The starting design is an antibody Fv docked against a DUF4911 domain-containing protein from an unclassified Bdellovibrionales bacterium. Its heavy chain lies along a loop near the target's C-terminal end, while its light chain reaches a strand and a helix.

Target: MVSAIKKIIRVRKEDSAYVYFILESYEGITSYSTLDHRSGALYRDLELSIPPDFLSETEALLERLGDLVHELPAGAGDSAASGSG

Starting design: VH: QVQLQQSGPELVKPGVSVKISCKASGYTFPIYFMYWVKQRPGQGLEWIGWIYPGDGDTKYNEKFKGKATLTADTSSSTASMQLSSLTSEDSAVYFCARYKGGALDYWGQGTSVTVSS VL: DIVLTQSPASLAVSLGQRATISCRASESLIFNGRNVLNWYQQKPGQPPKLLIYRASNLESGIPARFSGSGSRTDFTLTINPVEADDVATYYCQQAEFDPATFGSGTKLEIK

A model of the two together, with the target as the first chain:
Amino acid sequence: MVSAIKKIIRVRKEDSAYVYFILESYEGITSYSTLDHRSGALYRDLELSIPPDFLSETEALLERLGDLVHELPAGAGDSAASGSG
Amino acid sequence: QVQLQQSGPELVKPGVSVKISCKASGYTFPIYFMYWVKQRPGQGLEWIGWIYPGDGDTKYNEKFKGKATLTADTSSSTASMQLSSLTSEDSAVYFCARYKGGALDYWGQGTSVTVSS
Amino acid sequence: DIVLTQSPASLAVSLGQRATISCRASESLIFNGRNVLNWYQQKPGQPPKLLIYRASNLESGIPARFSGSGSRTDFTLTINPVEADDVATYYCQQAEFDPATFGSGTKLEIK
């Protein structure tokens, strides 16, 4: 695991295979892992690991994916450390 | 074109509850987080909480736990906030706003709530 | 909580001149390698309108005379040149650290 920038994105369950395929085509720029989800969830959360040199290129890819990918706000998808409010 | 249309102004007595609605159009409502923000006259902006309409998940500012309850109805593309046990401190303009990429890119027009003694 | 302190609280600027508004965060706003500070404009009776996201990115439809700069804890919104339509209150804000917080606001007037 490289010391990389972490970014969590959310995709719809039905779009996930397509988004995985696209991200795997860019494996030299960024890698991803799937995160846990609630049983029956209609979405999947991915953690991207982005080498700093490829942050701009990765963000451009996410922009081209448009409404297929969504960044999470504070406190969403957080299963490790819960803060108050 | 993205629009967030909020319900009209409310003038209420202390101790009652009020529900503010926010109807979304022009985008896929269930897949964007919706924020709620309070603005008192002459004061700044405060985050109340967010809801993810796709599954109903919510997060509240600790200050507003017990005061605000956020819900969403995906069939009508409407997010709602109920404010309970109103006091004069609850008199404010309340906004819904769409979260995208770390920012609030579209805002409702605001709903004025006035709690009179 | 991350406190966002704006200065000045108000300022008056001549048409055609530069306005500079500061926002200082109580903690670093680096999140995932980016400065996650946003700027909004609010005119009386209107909701806030997004101007700048992630410190320096101009939102679509916003005039290029608005720009943002800064990093970590010190951020600046610059309006150059100032036009009459810019009379408003400006807020900095962050939504990536829990809880989301807003700056205290800076009122811009034309002198």
């Amino acid at each position: 695991m490289v010391s990389a920038i972490k970014k969590i994105i959310r995709v719809r369950k039905e779009d996930s295979a397509y988004v995985y395929f696209i991200l795997e085509s860019y494996e030299g720029i960024t890698s991803y892992s799937t995160l846990d989800h609630r049983s029956g969830a209609l979405y999947r959360d991915l953690e991207l690991s982005i080498p700093p040199d490829f942050l701009s290129e990765t963000e451009a890819l996410l922009e081209r994916l448009g409404d297929l990918v969504h960044e999470l706000p504070a406190g969403a998808g957080d299963s490790a450390a819960s803060g108050s409010g | 074109q993205v629009q967030l249309q909020q319900s009209g102004p409310e003038l209420v007595k202390p101790g009652v509850s009020v529900k503010i609605s926010c109807k979304a159009s022009g985008y896929t409502f269930p897949i964007y987080f919706m924020y709620w923000v309070k603005q008192r006259p002459g004061q700044g902006l405060e985050w109340i909480g967010w809801i993810y309409p796709g599954d109903g998940d919510t997060k509240y500012n600790e200050k507003f736990k017990g005061k605000a309850t956020l819900t969403a109805d995906t069939s009508s593309s409407t997010a709602s906030m109920q404010l309970s046990s109103l006091t004069s401190e609850d008199s404010a303009v309340y906004f819904c706003a769409r979260y995208k990429g770390g920012a609030l890119d579209y805002w409702g027009q605001g709903t004025s709530v006035t709690v009179s003694s | 909580d991350i406190v966002l302190t704006q200065s000045p609280a108000s300022l008056a600027v001549s048409l055609g001149q530069r306005a500079t508004i500061s926002c200082r965060a109580s903690e670093s706003l680096i999140f995932n390698g980016r400065n996650v500070l946003n700027w909004y404009q609010q005119k009386p009776g209107q909701p806030p309108k997004l101007l700048i996201y992630r410190a320096s990115n101009l939102e679509s439809g916003i005039p290029a005379r608005f720009s943002g700069s800064g990093s970590r804890t010190d951020f600046t919104l610059t309006i150059n040149p100032v036009e009459a339509d810019d009379v408003a209150t400006y807020y900095c804000q962050q939504a990536e650290f829990d809880p989301a917080t807003f700056g205290s606001g800076t009122k811009l007037e034309i002198k």

Residues are numbered sequentially along each chain, not by an antibody scheme. Heavy-chain F33, Y35, W50 and Y99 gather around target P73, and heavy-chain D55 and D57 form salt bridges with target R38. Light-chain R34 meets the target helix bearing L55, S56 and E59.

Every structure here is computed, and every change in binding reflects a model's judgment of the interface rather than a measurement. Each trial mutates the template, meaning the best design so far, and is compared with it.

The first trial is light-chain D98T, in CDR-L3, where the aspartate only grazes target A74. Predicted affinity is essentially unchanged, and the template stays. The threonine is just as peripheral. Light-chain F31 and E96 pick up contacts around target P73 and A74 while heavy-chain Y35 and W50 lose some there, so the shifts may simply cancel.

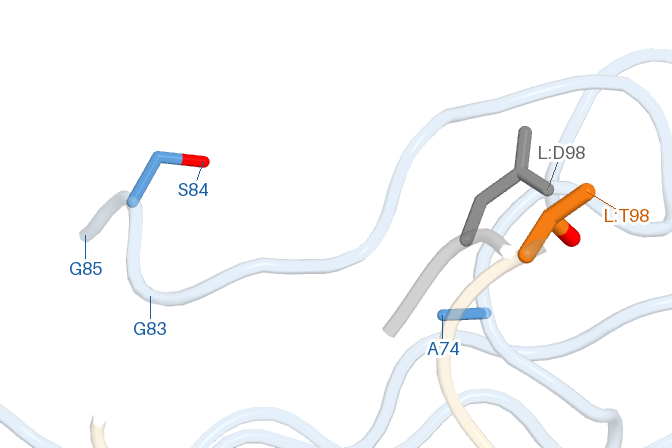
Light-chain D98T near target A74, with the old side chain gray, the new one orange and target residues blue, as in every close-up. Each close-up shows one of several predicted models, with close polar atoms joined by dashes; the text follows the consensus of the predictions, so the two can differ.

Heavy-chain Y99R changes a CDR-H3 tyrosine that lies against target L72 and P73 and hydrogen bonds to the L72 backbone. Predicted affinity falls steeply, and the mutation is dropped. The model cannot place this variant with confidence, leaving no new contacts to read. A flexible, charged side chain is probably a poor substitute for a flat ring against leucine and proline.

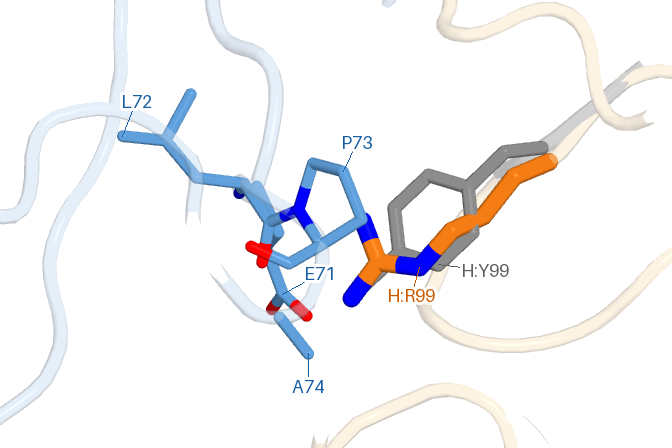
Heavy-chain Y99R, overlaid on the template's pose, with target E71, L72, P73 and A74.

In CDR-H1, heavy-chain F33I replaces a ring resting on target L72, P73 and A76. This is predicted to destabilize the complex severely, so the phenylalanine stays. No reliable binding mode emerges. Isoleucine is still hydrophobic, which suggests that the site also cares about size and shape.

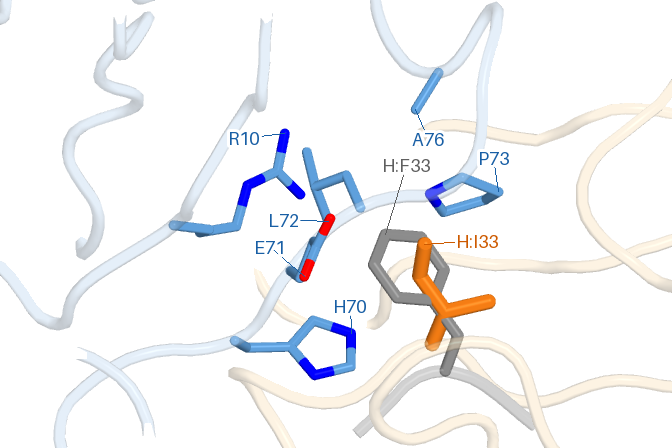
Heavy-chain F33I beside target L72, P73 and A76.

Heavy-chain D55A removes a CDR-H2 carboxylate that pairs with target R38 and hydrogen bonds to target Y43, against which it also packs. Predicted affinity decreases sharply, and the template is retained. The variant's docking is too uncertain to interpret. Alanine can make neither polar interaction, a plausible cause, though the trial cannot tell us which matters more.

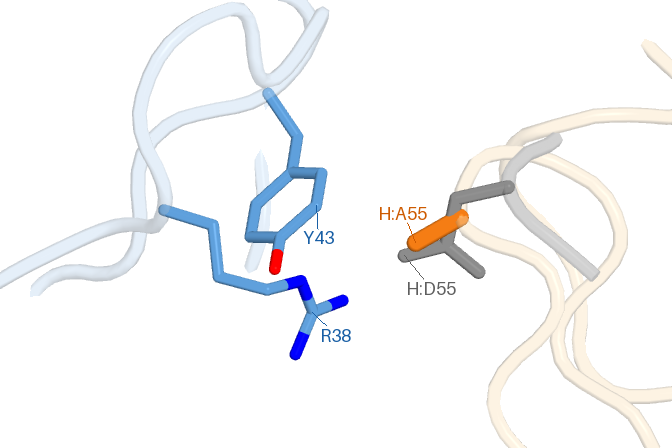
Heavy-chain D55A with target R38 and Y43.

Heavy-chain Y99G takes away the whole side chain that covers target L72 and P73. It is predicted to weaken binding greatly and is discarded. Again the model finds no convincing arrangement. Glycine brings no charge, so losing the tyrosine appears costly in itself, although added loop flexibility could contribute.

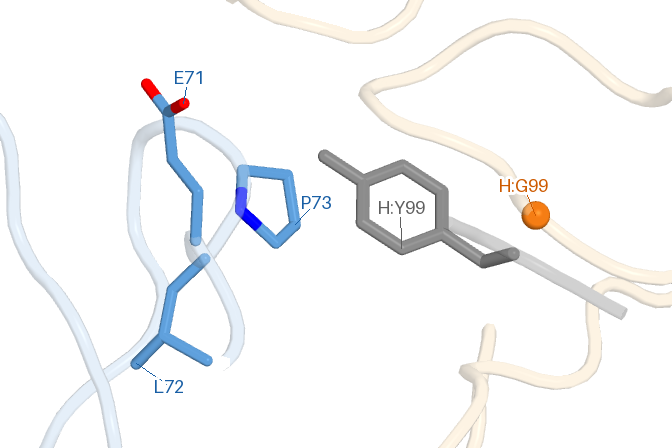
Heavy-chain Y99G next to target E71, L72 and P73.

Heavy-chain F33W puts a larger aromatic where phenylalanine touches target L72, P73 and A76. Predicted affinity rises, and this variant becomes the template. The tryptophan keeps those partners and also reaches target R10 on a neighboring strand. Elsewhere, heavy-chain I31 and Y32 settle against target D67, while heavy-chain Y52 slips off target Y43. The broader ring likely covers more of the surface, and an indole is a good chemical match for both proline and arginine.

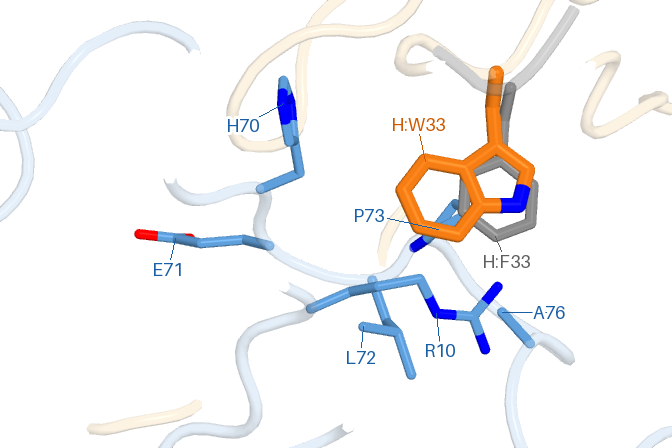
Heavy-chain F33W among target R10, L72, P73 and A76.

Light-chain N32F alters a CDR-L1 asparagine that hydrogen bonds to the backbone of target K6. Predicted affinity decreases, so the asparagine is kept. The phenylalanine lies against target K6 and K7 but cannot form that bond. Salt bridges appear from heavy-chain K100 to target D67 and from light-chain R54 to target E63, while heavy-chain I31 and Y32 lose their packing on D67. The exposed strand backbone may prefer a polar partner, and evidently new salt bridges do not guarantee a better prediction.

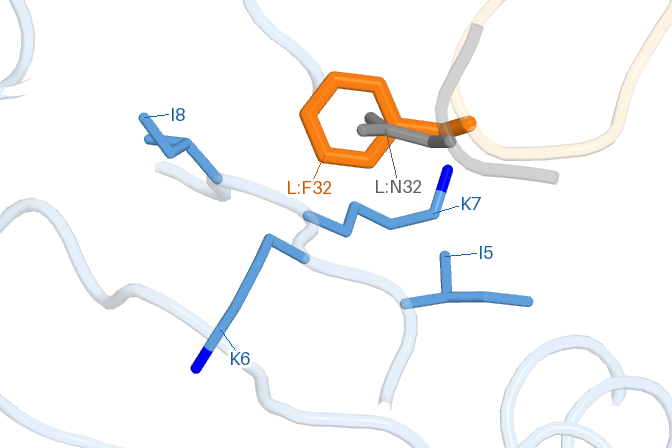
Light-chain N32F along target I5, K6, K7 and I8.

Heavy-chain Y52R swaps out a CDR-H2 tyrosine that leans on target R10. The mutation is predicted to destabilize the complex strongly and is set aside. Without a trustworthy structure, we can only infer that losing the ring and placing a positive charge beside an arginine are unfavorable.

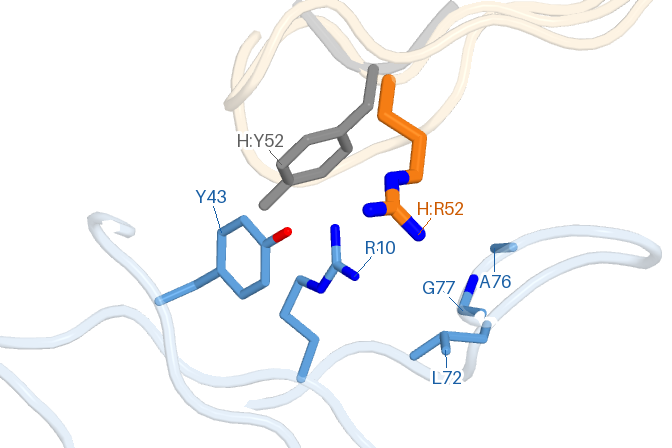
Heavy-chain Y52R, superimposed on the template's pose, near target R10 and Y43.

Heavy-chain Y99R returns, now on the template carrying heavy-chain W33, with the tyrosine still packed on target L72 and P73 and bonded to the L72 backbone. Predicted affinity again falls a long way, and the template holds. The placement is once more unreliable. The larger ring nearby apparently cannot cover for the missing tyrosine.

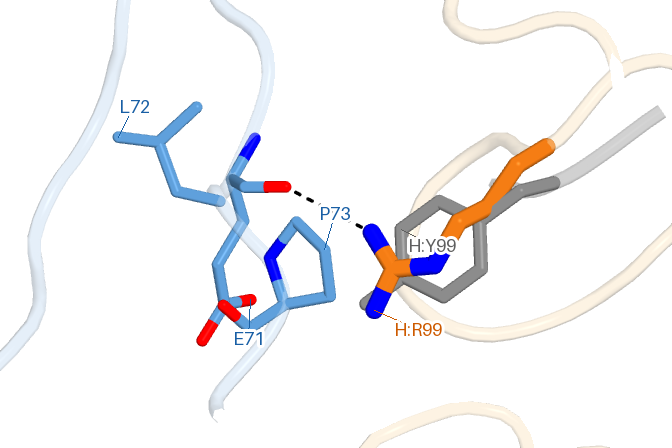
Heavy-chain Y99R beside target E71, L72 and P73.

Heavy-chain I31V trims a CDR-H1 residue that touches target R12, D67 and H70 and hydrogen bonds to H70 through its own backbone. This is predicted to strengthen binding, and the mutation is carried forward. Valine keeps the R12 and H70 contacts, hydrogen bond included, but no longer reaches D67, and heavy-chain Y52 regains target Y43. The smaller side chain may let the heavy chain seat more comfortably, though the contacts do not clearly explain the gain.

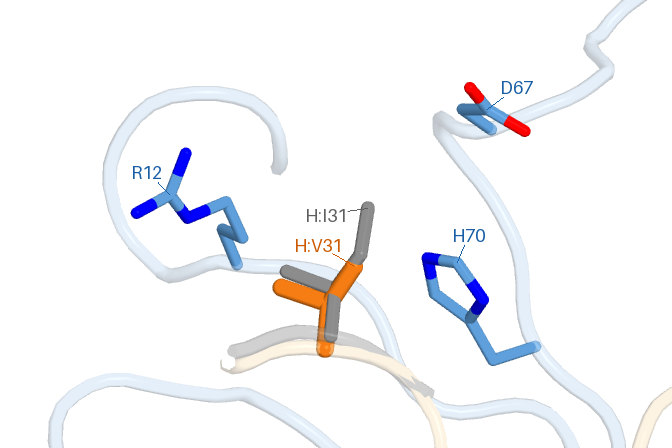
Heavy-chain I31V with target R12, D67 and H70.

Light-chain G33L adds a side chain in CDR-L1, where glycine makes only glancing contact with target I5 and L55. Predicted affinity increases, making this the new template. The leucine nestles against target I5, P52 and L55, probably covering a hydrophobic patch that glycine leaves open. Heavy-chain Y99 loses its hydrogen bond to the target L72 backbone, so that bond seems dispensable here.

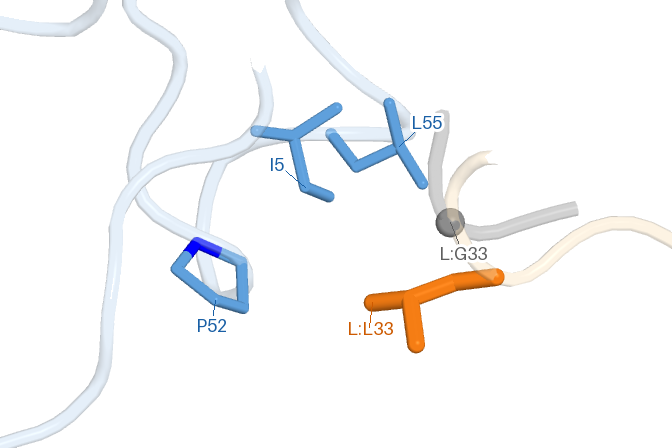
Light-chain G33L against target I5, P52 and L55.

Heavy-chain Y99K replaces a tyrosine that now only packs against target L72 and P73. The change is predicted to weaken binding drastically and is not kept. The model settles on no dependable complex. Since the template already lacks the hydrogen bond, lost ring packing is a likely cause, perhaps worsened by burying a charge.

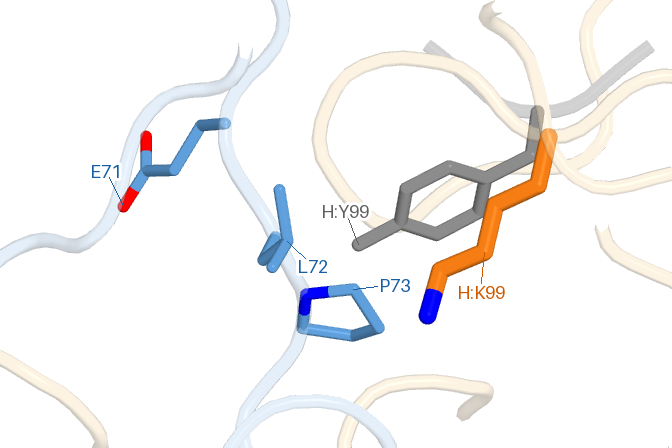
Heavy-chain Y99K near target E71, L72 and P73.

Heavy-chain Y52R is tried on this template too, where the tyrosine touches both target R10 and Y43. Predicted affinity decreases steeply, and the tyrosine remains. As before, the docking is uncertain. The mutations accepted in between do not appear to make arginine any more suitable here.

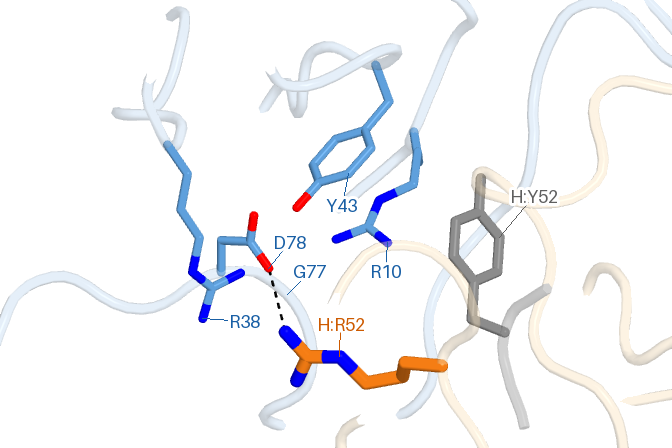
Heavy-chain Y52R with target R10, R38 and Y43.

Heavy-chain Y99R comes up again, removing the ring from target L72 and P73 in the current template. It is predicted to destabilize the complex greatly and is rejected. This time there is a structure to read: arginine touches P73 but leaves L72. Heavy-chain Y35 and W50 also lose their packing on P73, and heavy-chain W33 loses target R10, despite some new light-chain contacts with target A74 and E59. The tyrosine may therefore help hold the whole aromatic cluster against the loop.

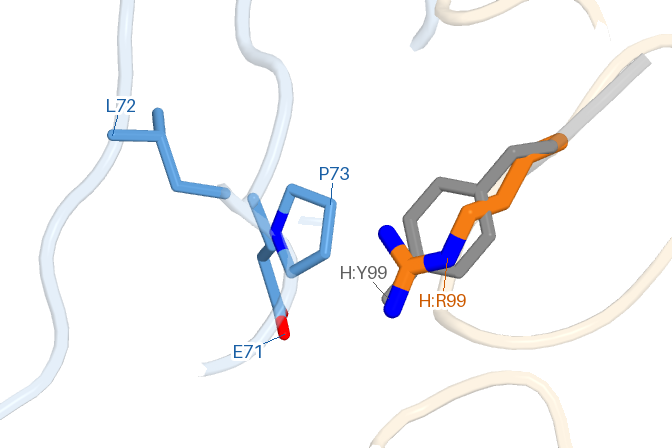
Heavy-chain Y99R alongside target E71, L72 and P73.

Heavy-chain G101K lengthens a CDR-H3 residue that just brushes target E71. Predicted affinity holds about level, so the template keeps its glycine. The lysine lies along E71 and forms a salt bridge with target E63. Such a pair may earn little once the costs of shedding water and ordering a long side chain are paid.

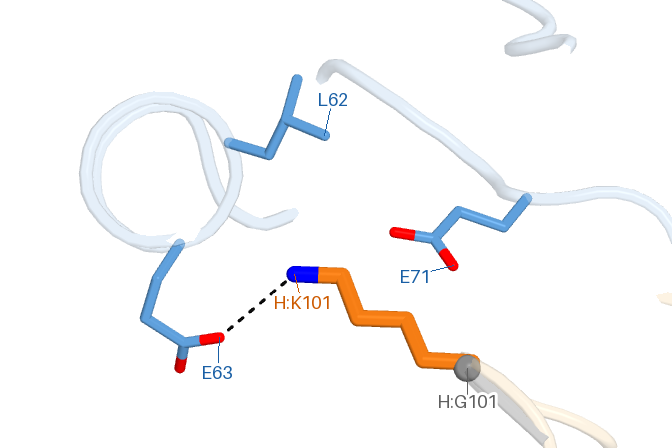
Heavy-chain G101K with target L62, E63 and E71.

Heavy-chain W33V shrinks the residue spanning target R10, L72, P73 and A76. Predicted affinity falls sharply, and the tryptophan stays. Valine reaches only P73. Heavy-chain Y35 also comes off P73, and heavy-chain W50 loses its hold on target A74 and G75. Together with the isoleucine result, this suggests that a branched aliphatic side chain cannot fill the space or support the neighboring rings.

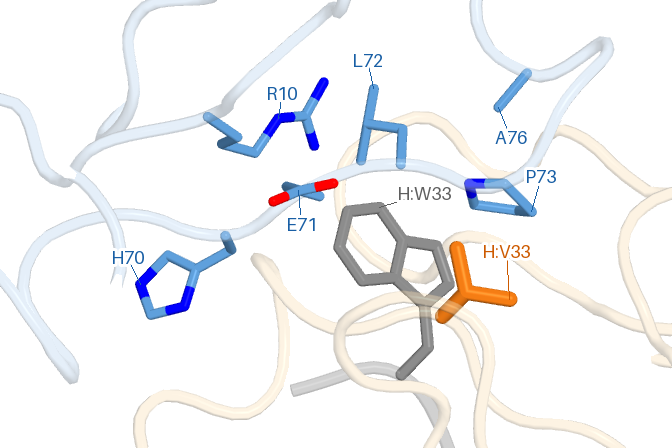
Heavy-chain W33V amid target R10, L72, P73 and A76.

Light-chain R34K keeps the charge of a CDR-L1 arginine that packs against target L55, hydrogen bonds to S56 and forms a salt bridge with E59. The swap is predicted to weaken binding greatly and is not adopted. Lysine preserves only the salt bridge. Light-chain N32 also loses its bond to the target K6 backbone, and light-chain L33 leaves target P52. Arginine's broad guanidinium group, able to engage several partners at once, probably positions this whole loop.

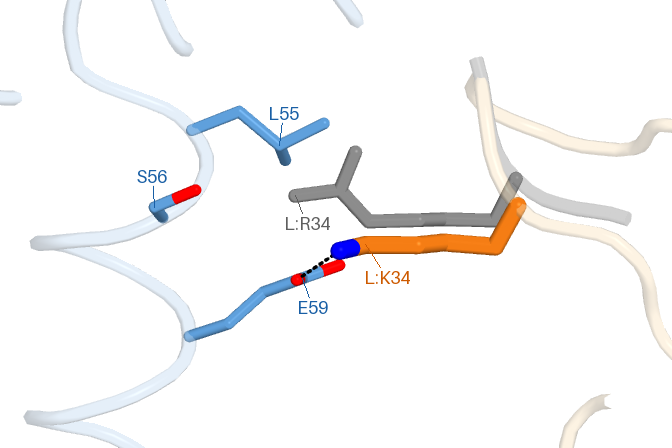
Light-chain R34K facing target L55, S56 and E59.

Heavy-chain Y52D puts a carboxylate in place of the ring that contacts target R10 and Y43. Predicted affinity decreases heavily, leaving the template as it is. No credible binding mode is found, even though aspartate could in principle pair with R10. With both charges faring badly here, the loss of the ring is the simplest explanation.

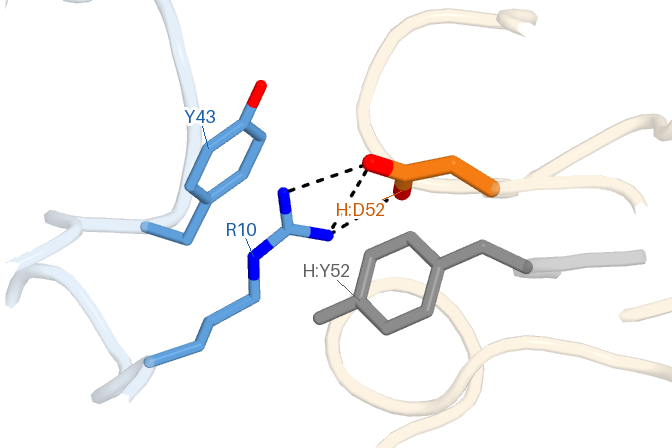
Heavy-chain Y52D near target R10 and Y43.

The best design overall carries heavy-chain I31V/F33W and light-chain G33L. Its predicted affinity is far higher than the starting design's, and its interface is modelled with confidence.

Final design: VH: QVQLQQSGPELVKPGVSVKISCKASGYTFPVYWMYWVKQRPGQGLEWIGWIYPGDGDTKYNEKFKGKATLTADTSSSTASMQLSSLTSEDSAVYFCARYKGGALDYWGQGTSVTVSS VL: DIVLTQSPASLAVSLGQRATISCRASESLIFNLRNVLNWYQQKPGQPPKLLIYRASNLESGIPARFSGSGSRTDFTLTINPVEADDVATYYCQQAEFDPATFGSGTKLEIK

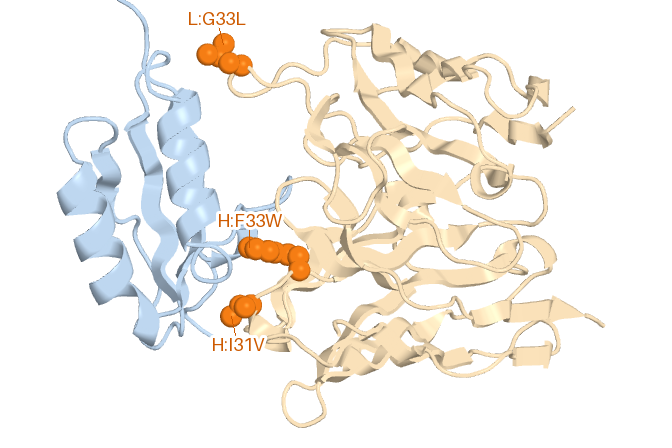
The whole final complex, with the target pale blue, the binder pale orange and the side chains that differ from the start as orange spheres.

For this target, the predictions favor aromatic rings around the loop from L72 to A76. Tryptophan does best among the residues tried at heavy-chain 33, and tyrosine at heavy-chain 99, with heavy-chain Y35 and W50 completing the cluster, though neither is tested. Beside target R10 and Y43, the predictions favor tyrosine at heavy-chain 52 and aspartate at heavy-chain 55, which in the final model still bonds to Y43 but no longer pairs with target R38. Valine is preferred to isoleucine at heavy-chain 31, against target R12 and H70.

On the light chain, they favor asparagine at 32 for the target K6 backbone, leucine at 33 for the patch of target I5, P52 and L55, and arginine at 34 for the target helix. They argue against smaller aliphatic residues at heavy-chain 33, charged residues at heavy-chain 52 or 99, and stripping the side chain at heavy-chain 55 or 99, as well as phenylalanine at light-chain 32 and lysine at light-chain 34. Changing charge at the fringe, at light-chain 98 or heavy-chain 101, brings no clear predicted benefit.